Interviewer: How does an antibody cover a mostly helical surface where aromatic and aliphatic side chains lie right beside charged ones? That is the problem posed by this site on an ANTAR domain-containing protein from Arthrobacter sp. Soil762.

The target sequence is: MQERAIREAALVNEQLQLALNTRVLIEQAKGVIAHTAGVDMDAAFNLLWNHARANSQSLHMTAGRIVGRSLTL

The starting antibody Fv is: VH: EVQLVESGGGLVKPGGSLKLSCAASGFPDGLTIDSWVRQTPEKRLEWVATIIDIVGLISYPDSVKGRFTISRDNAKNTLYLQMSSLRSEDTAMYYCARFDLEGLYWGQGTLVTVSS VL: DIEMTQSHKFMSTSVGDRVSITCKASQDVLKHVAWYQQKPGQSPKLLLYSASDRETGVPDRFTGSGSGTDFTFTISSVNAEDLAVYYCQQQLSYPWTFGGGTKVEIK

A model of the two together, with the target as the first chain:
């Protein structure tokens, strides 16, 4: 009983941490794109979104590649 | 099968209010960009609102800013457009549109007519 | 606001012909142009985004090109089912704006 509740809470916390990390990575990628492409932050999100769709990649992976500079939009 | 169904359109007098709903079903869990787009009787397409939860974006063109409010109820998977201070130029077919990573989906539209 | 201009409101063509529709932006929009098809009685359908990327399930006879201010949408061999109005839209900056549409009519 106690062990199952602790395990389920840990899984929920891990999922929340992943979601937060993804949000932060997307905002960092927007900043990079806004600078490199010379666009505002909202347009930067559109560029990120369209690239992820065109390459069948998750938004998280695409943002990570941009922040890591292995991908430039 | 994914589906978007708009409702809430109708005839309203200038200065009046309406609330449009867009019920989404069949979509996988995930990030979406949800929008309202209208088509005037002259067949012009006009973007009127966008909401993107992951980045906290809510945006409107100046033509409707302050009069229209987009919102989303995630528990009901429903997108809303609250319209107030309606004008004759707001007469249009109103579509909801959902952009996920697999595609862009449109509902069938709901007609709003602003007339005396 | 960025104005999107489609100079031709109507284009008449025949099945099997090549049709090109142009769209001009009032300022540089890089490659951030989408193209939509709207058949009679239907909602719009996205065909292309980022000037030239095809949406999933869109036939390869639909192509797009351009960057900056001048964009072209082409149907390489028109089918009868391609009777529709075609709209461009810039997606670089808010407000996202559409062209006025070009109706492709079959002779």
């Amino acid at each position: 009983m106690q062990e199952r509740a602790i395990r389920e809470a840990a899984l929920v916390n891990e999922q929340l941490q992943l979601a937060l990390n993804t949000r932060v990575l997307i905002e960092q990628a927007k900043g990079v794109i806004a600078h490199t492409a010379g666009v505002d932050m909202d347009a930067a999100f559109n560029l990120l979104w369209n690239h992820a769709r065109a390459n069948s990649q998750s938004l998280h992976m695409t943002a990570g590649r941009i922040v890591g500079r292995s991908l430039t939009l | 099968e994914v589906q978007l169904v708009e409702s809430g359109g109708g005839l309203v007098k200038p200065g009046g209010s309406l609330k449009l709903s867009c019920a989404a079903s069949g979509f996988p869990d995930g990030l979406t960009i949800d929008s309202w787009v209208r088509q005037t009787p002259e067949k012009r397409l006009e973007w009127v609102a966008t909401i993107i939860d992951i980045v906290g974006l809510i945006s409107y063109p100046d033509s409707v800013k302050g009069r229209f409010t987009i919102s989303r109820d995630n528990a009901k998977n429903t997108l809303y457009l609250q319209m107030s201070s309606l004008r004759s130029e707001d007469t249009a077919m109103y579509y909801c549109a959902r952009f996920d990573l697999e595609g862009l989906y449109w509902g069938q539209g709901t007609l709003v007519t602003v007339s005396s | 606001d960025i104005e999107m201009t489609q100079s031709h409101k109507f284009m008449s063509t025949s099945v099997g012909d090549r049709v090109s529709i142009t769209c001009k932006a009032s300022q540089d929009v890089l490659k951030h142009v989408a193209w939509y098809q709207q058949k009679p009685g239907q909602s719009p359908k996205l065909l292309l985004y980022s000037a030239s990327d095809r949406e999933t399930g869109v036939p390869d006879r639909f192509t797009g090109s351009g960057s900056g201010t001048d964009f072209t949408f082409t149907i390489s061999s028109v089918n009868a089912e391609d009777l529709a109005v075609y709209y461009c839209q810039q997606q670089l900056s808010y407000p996202w704006t559409f062209g006025g549409g070009t109706k492709v009519e079959i002779k």

Designer: It has to bury the greasy groups while leaving the charged ones either a partner or access to water. Every structure and binding outcome here is computed rather than measured. Numbering runs sequentially along each chain and follows no antibody scheme.

Interviewer: VH Asp100, in CDR-H3, has a backbone hydrogen bond with target Arg53. What does D100E do?

Designer: Predicted affinity is about the same, so Asp100 stays. The longer glutamate only grazes target Trp49 and Arg53, which suggests that extra reach gains nothing here.

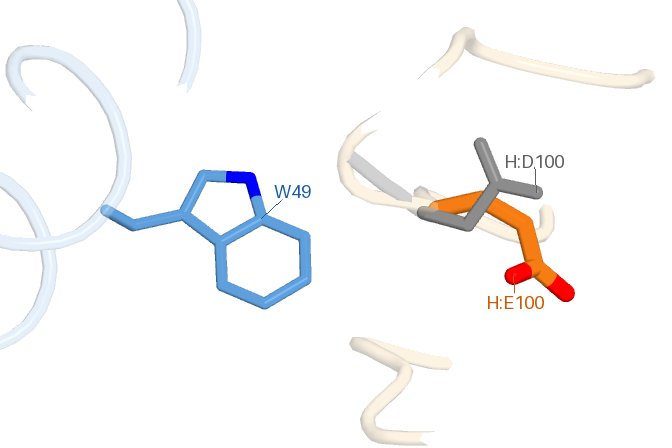
VH D100E, with the old side chain in gray, the new one in orange and target Trp49 in blue. Throughout, dashed lines are the polar contacts of just the one model drawn; only those that persist from model to model count as bonds in the text.

Interviewer: VH Ile33, in CDR-H1, rests against target Phe45 and Trp49. What about I33W?

Designer: The change is computed to be unfavorable. No reliable bound arrangement emerges, so I can only infer that an indole is too bulky beside those rings.

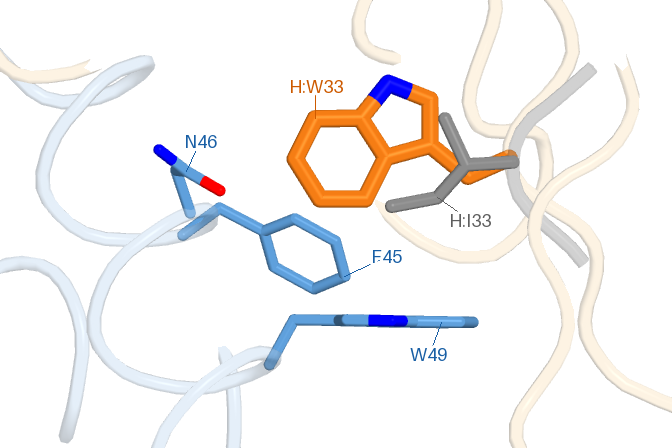
VH I33W with target Phe45, Asn46 and Trp49.

Interviewer: In CDR-H2, VH Ile54 touches target Arg23 and Phe45, with a backbone hydrogen bond to the arginine. How does I54L fare?

Designer: Predicted affinity falls, and the variant's placement is uncertain. Leucine is the same size but branches farther from the backbone, so shape probably matters here.

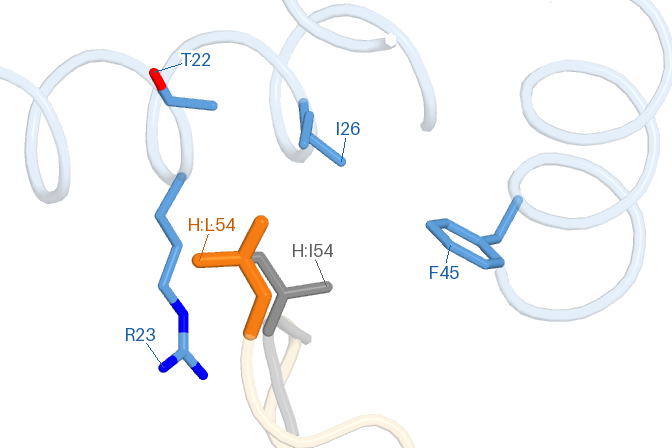
VH I54L with target Arg23, Ile26 and Phe45.

Interviewer: VH Phe99, in CDR-H3, lies against target Trp49 and Arg53. What happens with F99R?

Designer: It is expected to hurt binding. There are no dependable contacts to read, but a positive charge next to target Arg53 would plausibly be repelled.

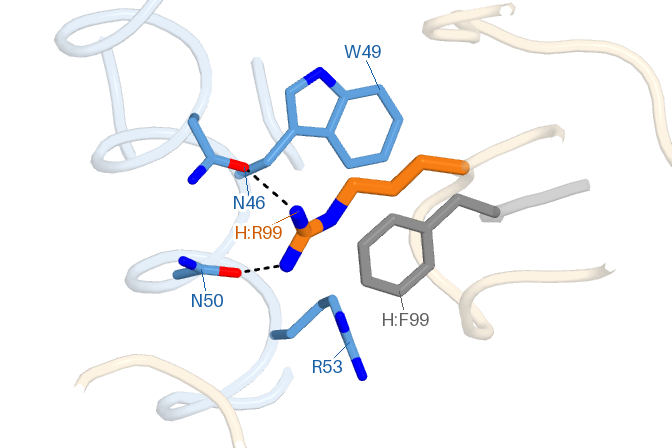
VH F99R with target Asn46, Trp49, Asn50 and Arg53.

Interviewer: VL Tyr49, a framework residue, contacts target Asn50, Arg53 and Ala54, and hydrogen bonds to the Ala54 backbone. And Y49L?

Designer: The calculation disfavors it and leaves the complex poorly defined. Leucine has neither the broad ring nor the hydroxyl, and either loss could be responsible.

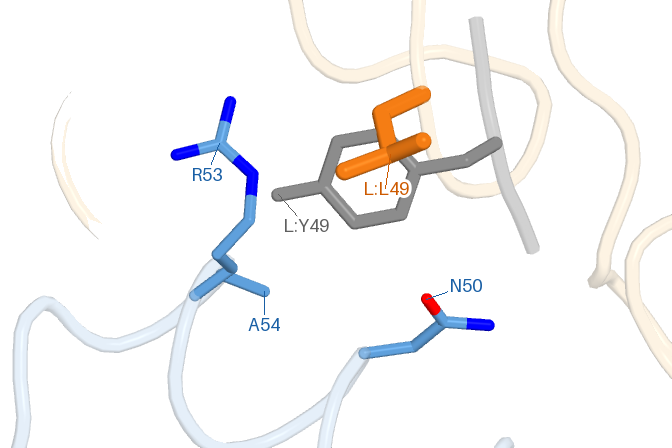
VL Y49L with target Asn50, Arg53 and Ala54.

Interviewer: Back at VH Phe99, against target Trp49 and Arg53, what does F99E do?

Designer: Predicted affinity rises, and this variant replaces the start as the best design so far. Glu99 still lies against both residues, and adds a hydrogen bond to Trp49 and a salt bridge with Arg53. VH Leu101 also gains contact with target Ala52. Since arginine goes the other way at this position, complementary charge is a likely explanation.

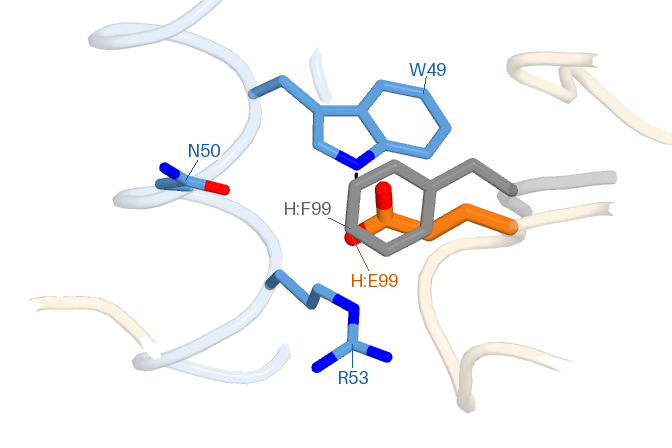
VH F99E with target Trp49, Asn50 and Arg53.

Interviewer: With VH Glu99 carried forward, consider VH Leu31, which touches target Leu59 from CDR-H1. What about L31F?

Designer: It is predicted to weaken binding greatly. The model settles on no trustworthy pose, though a rigid phenyl ring may simply need more room than this spot offers.

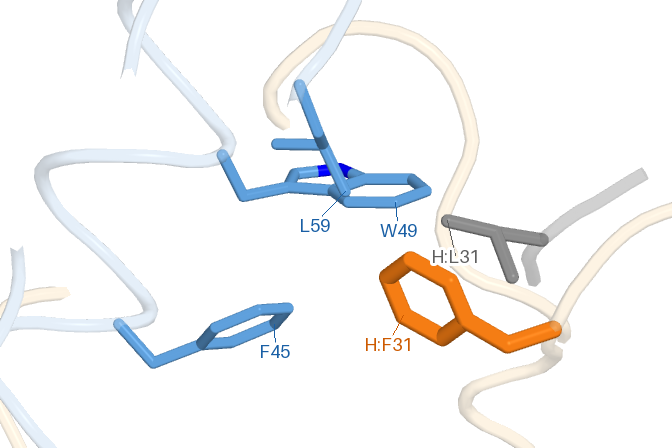
VH L31F laid onto the earlier design's pose, with target Phe45, Trp49 and Leu59.

Interviewer: VH Val55, in CDR-H2, sits against target Phe45. How does V55R compare?

Designer: Predicted affinity falls sharply, with no clear binding geometry. My inference is that a long, charged side chain is a poor substitute for a compact hydrophobic one against that ring.

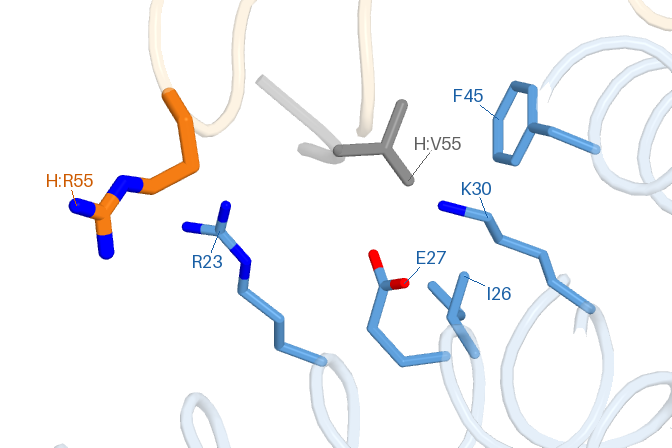
VH V55R laid onto the earlier design's pose, with target Arg23, Glu27, Lys30 and Phe45.

Interviewer: VL Glu55, in CDR-L2, forms a salt bridge with target Arg53. What does E55D do?

Designer: It is computed to be highly unfavorable, and its contacts cannot be assigned with confidence. Aspartate keeps the charge but is one methylene shorter, so it may fail to reach the arginine.

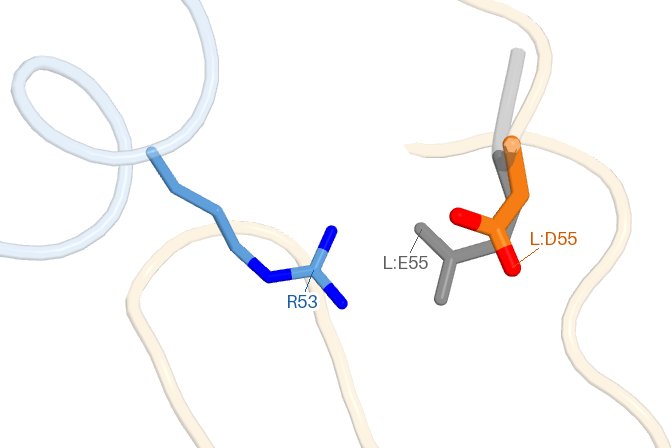
VL E55D laid onto the earlier design's pose, with target Arg53.

Interviewer: In the best design so far, VL Gln91 of CDR-L3 only brushes target Asn46 and Asn50. And Q91G?

Designer: That is expected to hurt badly. The variant has no reliable pose, and such light contacts don't explain the loss. Glycine might loosen the loop or remove support within the antibody.

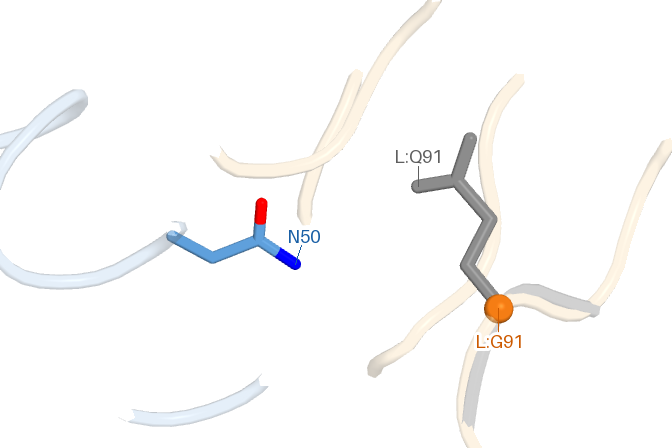
VL Q91G laid onto the earlier design's pose, with target Asn50.

Interviewer: VL His32, in CDR-L1, leans on target Leu47 and hydrogen bonds to target Asn50. What happens with H32Q?

Designer: It is strongly favored by the calculation and joins VH Glu99 in the best design so far. Gln32 makes the same contacts, while nearby VL Leu30 now meets target Leu47. A flexible amide may let the loop settle more closely, although the contacts hardly account for so large a gain.

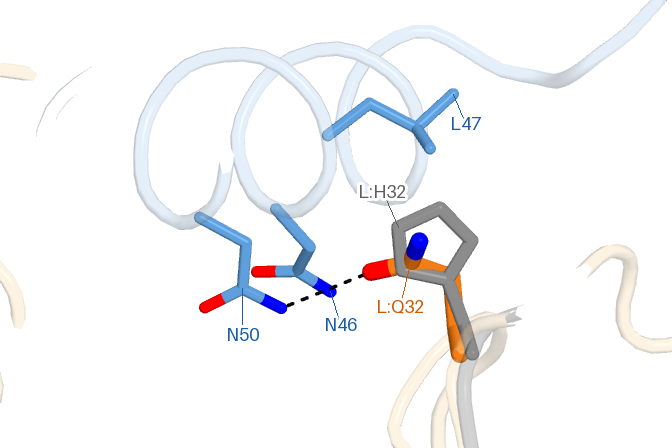
VL H32Q with target Asn46, Leu47 and Asn50.

Interviewer: VL Leu92, in CDR-L3, now touches target Ala43 and Leu47 and has a backbone hydrogen bond with target Asn46. What about L92V?

Designer: Predicted affinity falls steeply. Valine only skims target Val39, Asp40 and Ala43, and VL Leu30 loses its contact with target Leu47. The shorter side chain seems unable to span this hydrophobic patch.

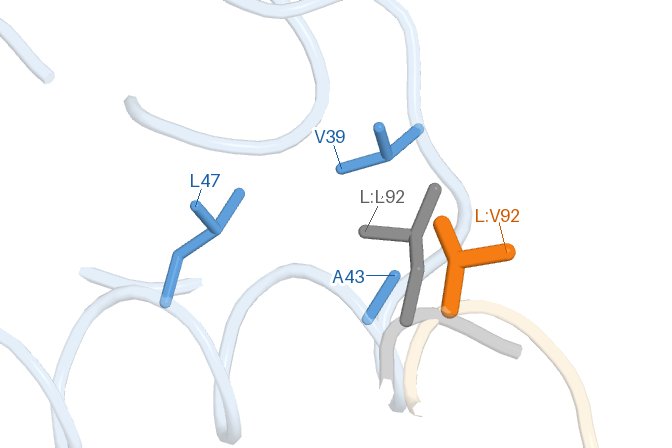
VL L92V with target Val39, Ala43 and Leu47.

Interviewer: VH Leu31 at this point contacts target Trp49 as well as Leu59. How does L31P fare?

Designer: It is predicted to strengthen binding, so Pro31 enters the best design so far. Proline keeps both contacts, and VH Ile54 now reaches target Ile26 and Leu59, though VH Asp100 loses its backbone hydrogen bond with target Arg53. A compact residue that restrains the loop may let its neighbors approach, which would also fit the result for bulky phenylalanine.

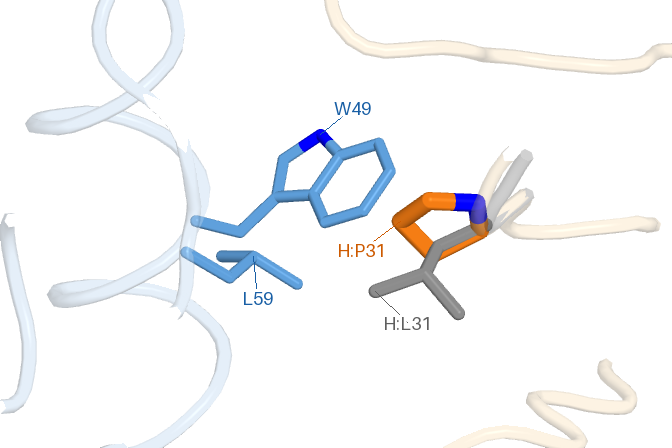
VH L31P with target Trp49 and Leu59.

Interviewer: In that design, VH Val55 has a backbone hydrogen bond with target Arg23 and still rests on target Phe45. What does V55F do?

Designer: The calculation strongly disfavors it. The ring touches target Ile26, Glu27 and Phe45, but the Arg23 bond is gone. VH Ile54 also parts from target Ile26 and Leu59, and VH Leu57 from target Asp42. The added bulk appears to displace the rest of the loop.

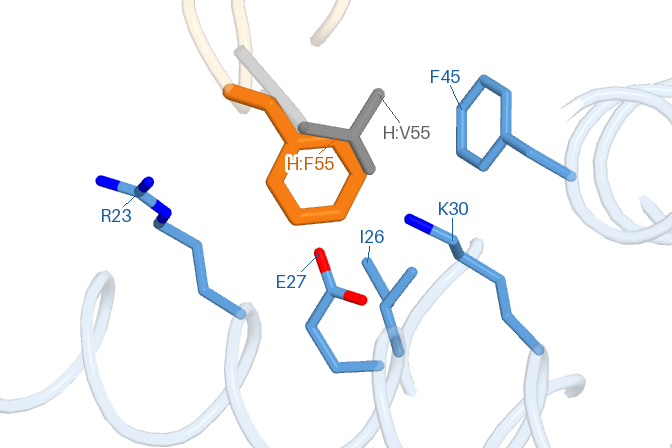
VH V55F with target Arg23, Ile26, Glu27 and Phe45.

Interviewer: And V55Y, replacing that same VH valine beside target Arg23 and Phe45?

Designer: It is expected to hurt, though less than phenylalanine. Tyrosine lies against target Lys30, Asp42 and Phe45 and hydrogen bonds to the charged pair. The Arg23 bond is again lost, as is the contact of VH Leu57 with Asp42. The hydroxyl's bonds may partly repay the cost of fitting in a ring.

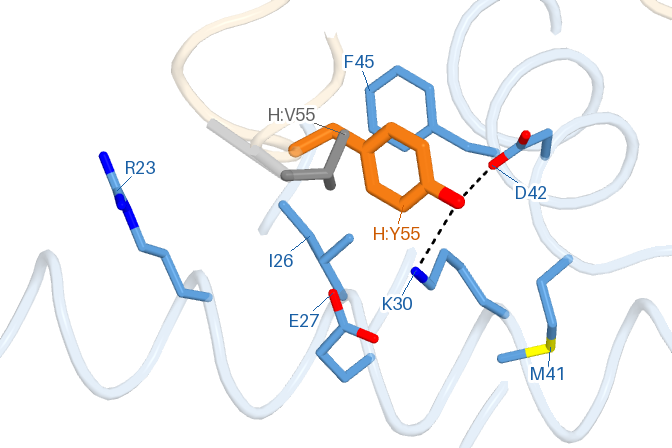
VH V55Y with target Arg23, Lys30, Asp42 and Phe45.

Interviewer: What about V55I, again at the VH valine that meets target Arg23 and Phe45?

Designer: Predicted affinity is essentially unchanged, so valine stays. Isoleucine preserves both the backbone bond to Arg23 and the contact with Phe45, probably because it shares valine's beta-branched shape.

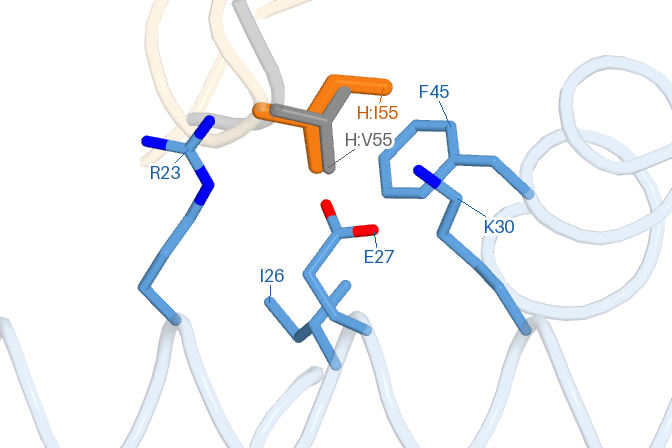
VH V55I with target Arg23, Ile26 and Phe45.

Interviewer: Which design comes out best overall?

Designer: The one combining VH L31P, VH F99E and VL H32Q. Its predicted binding is far better than that of the start, and its interface is modelled with confidence.

Its sequences are: VH: EVQLVESGGGLVKPGGSLKLSCAASGFPDGPTIDSWVRQTPEKRLEWVATIIDIVGLISYPDSVKGRFTISRDNAKNTLYLQMSSLRSEDTAMYYCAREDLEGLYWGQGTLVTVSS VL: DIEMTQSHKFMSTSVGDRVSITCKASQDVLKQVAWYQQKPGQSPKLLLYSASDRETGVPDRFTGSGSGTDFTFTISSVNAEDLAVYYCQQQLSYPWTFGGGTKVEIK

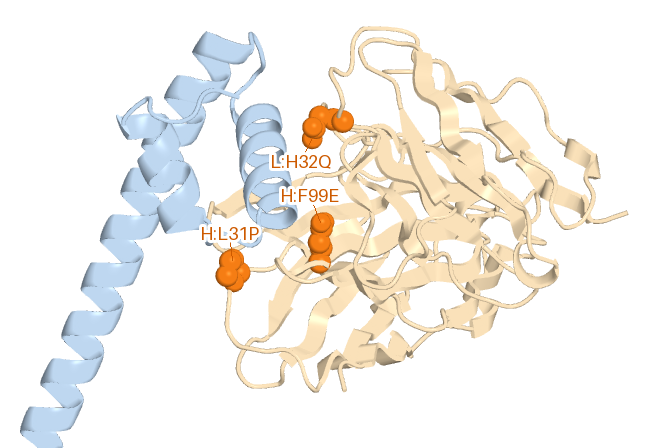
The whole final complex, with the target in pale blue, the binder in pale orange and the side chains that differ from the start as orange spheres.

Interviewer: So what does this target want from a binder?

Designer: The predictions favor glutamates around target Arg53, at VH 99 and VL 55, with VH Glu99 also hydrogen bonding to target Trp49 and VL Tyr49 lying alongside the arginine. Over the hydrophobic surface of target Ile26, Phe45, Trp49 and Leu59, they favor compact aliphatic side chains: VH Pro31, Ile33 and Ile54, with valine or isoleucine at VH 55. Near target Ala43, Asn46 and Leu47, they favor glutamines at VL 32 and 91 and the full length of leucine at VL 92.

They disfavor aromatic bulk at VH 31, 33 and 55, arginine at VH 55 or 99, and smaller side chains at VL 49, 55, 91 and 92. Even conservative swaps, such as isoleucine to leucine or glutamate to aspartate, can lower predicted affinity, so reach and branching deserve as much attention as chemical class.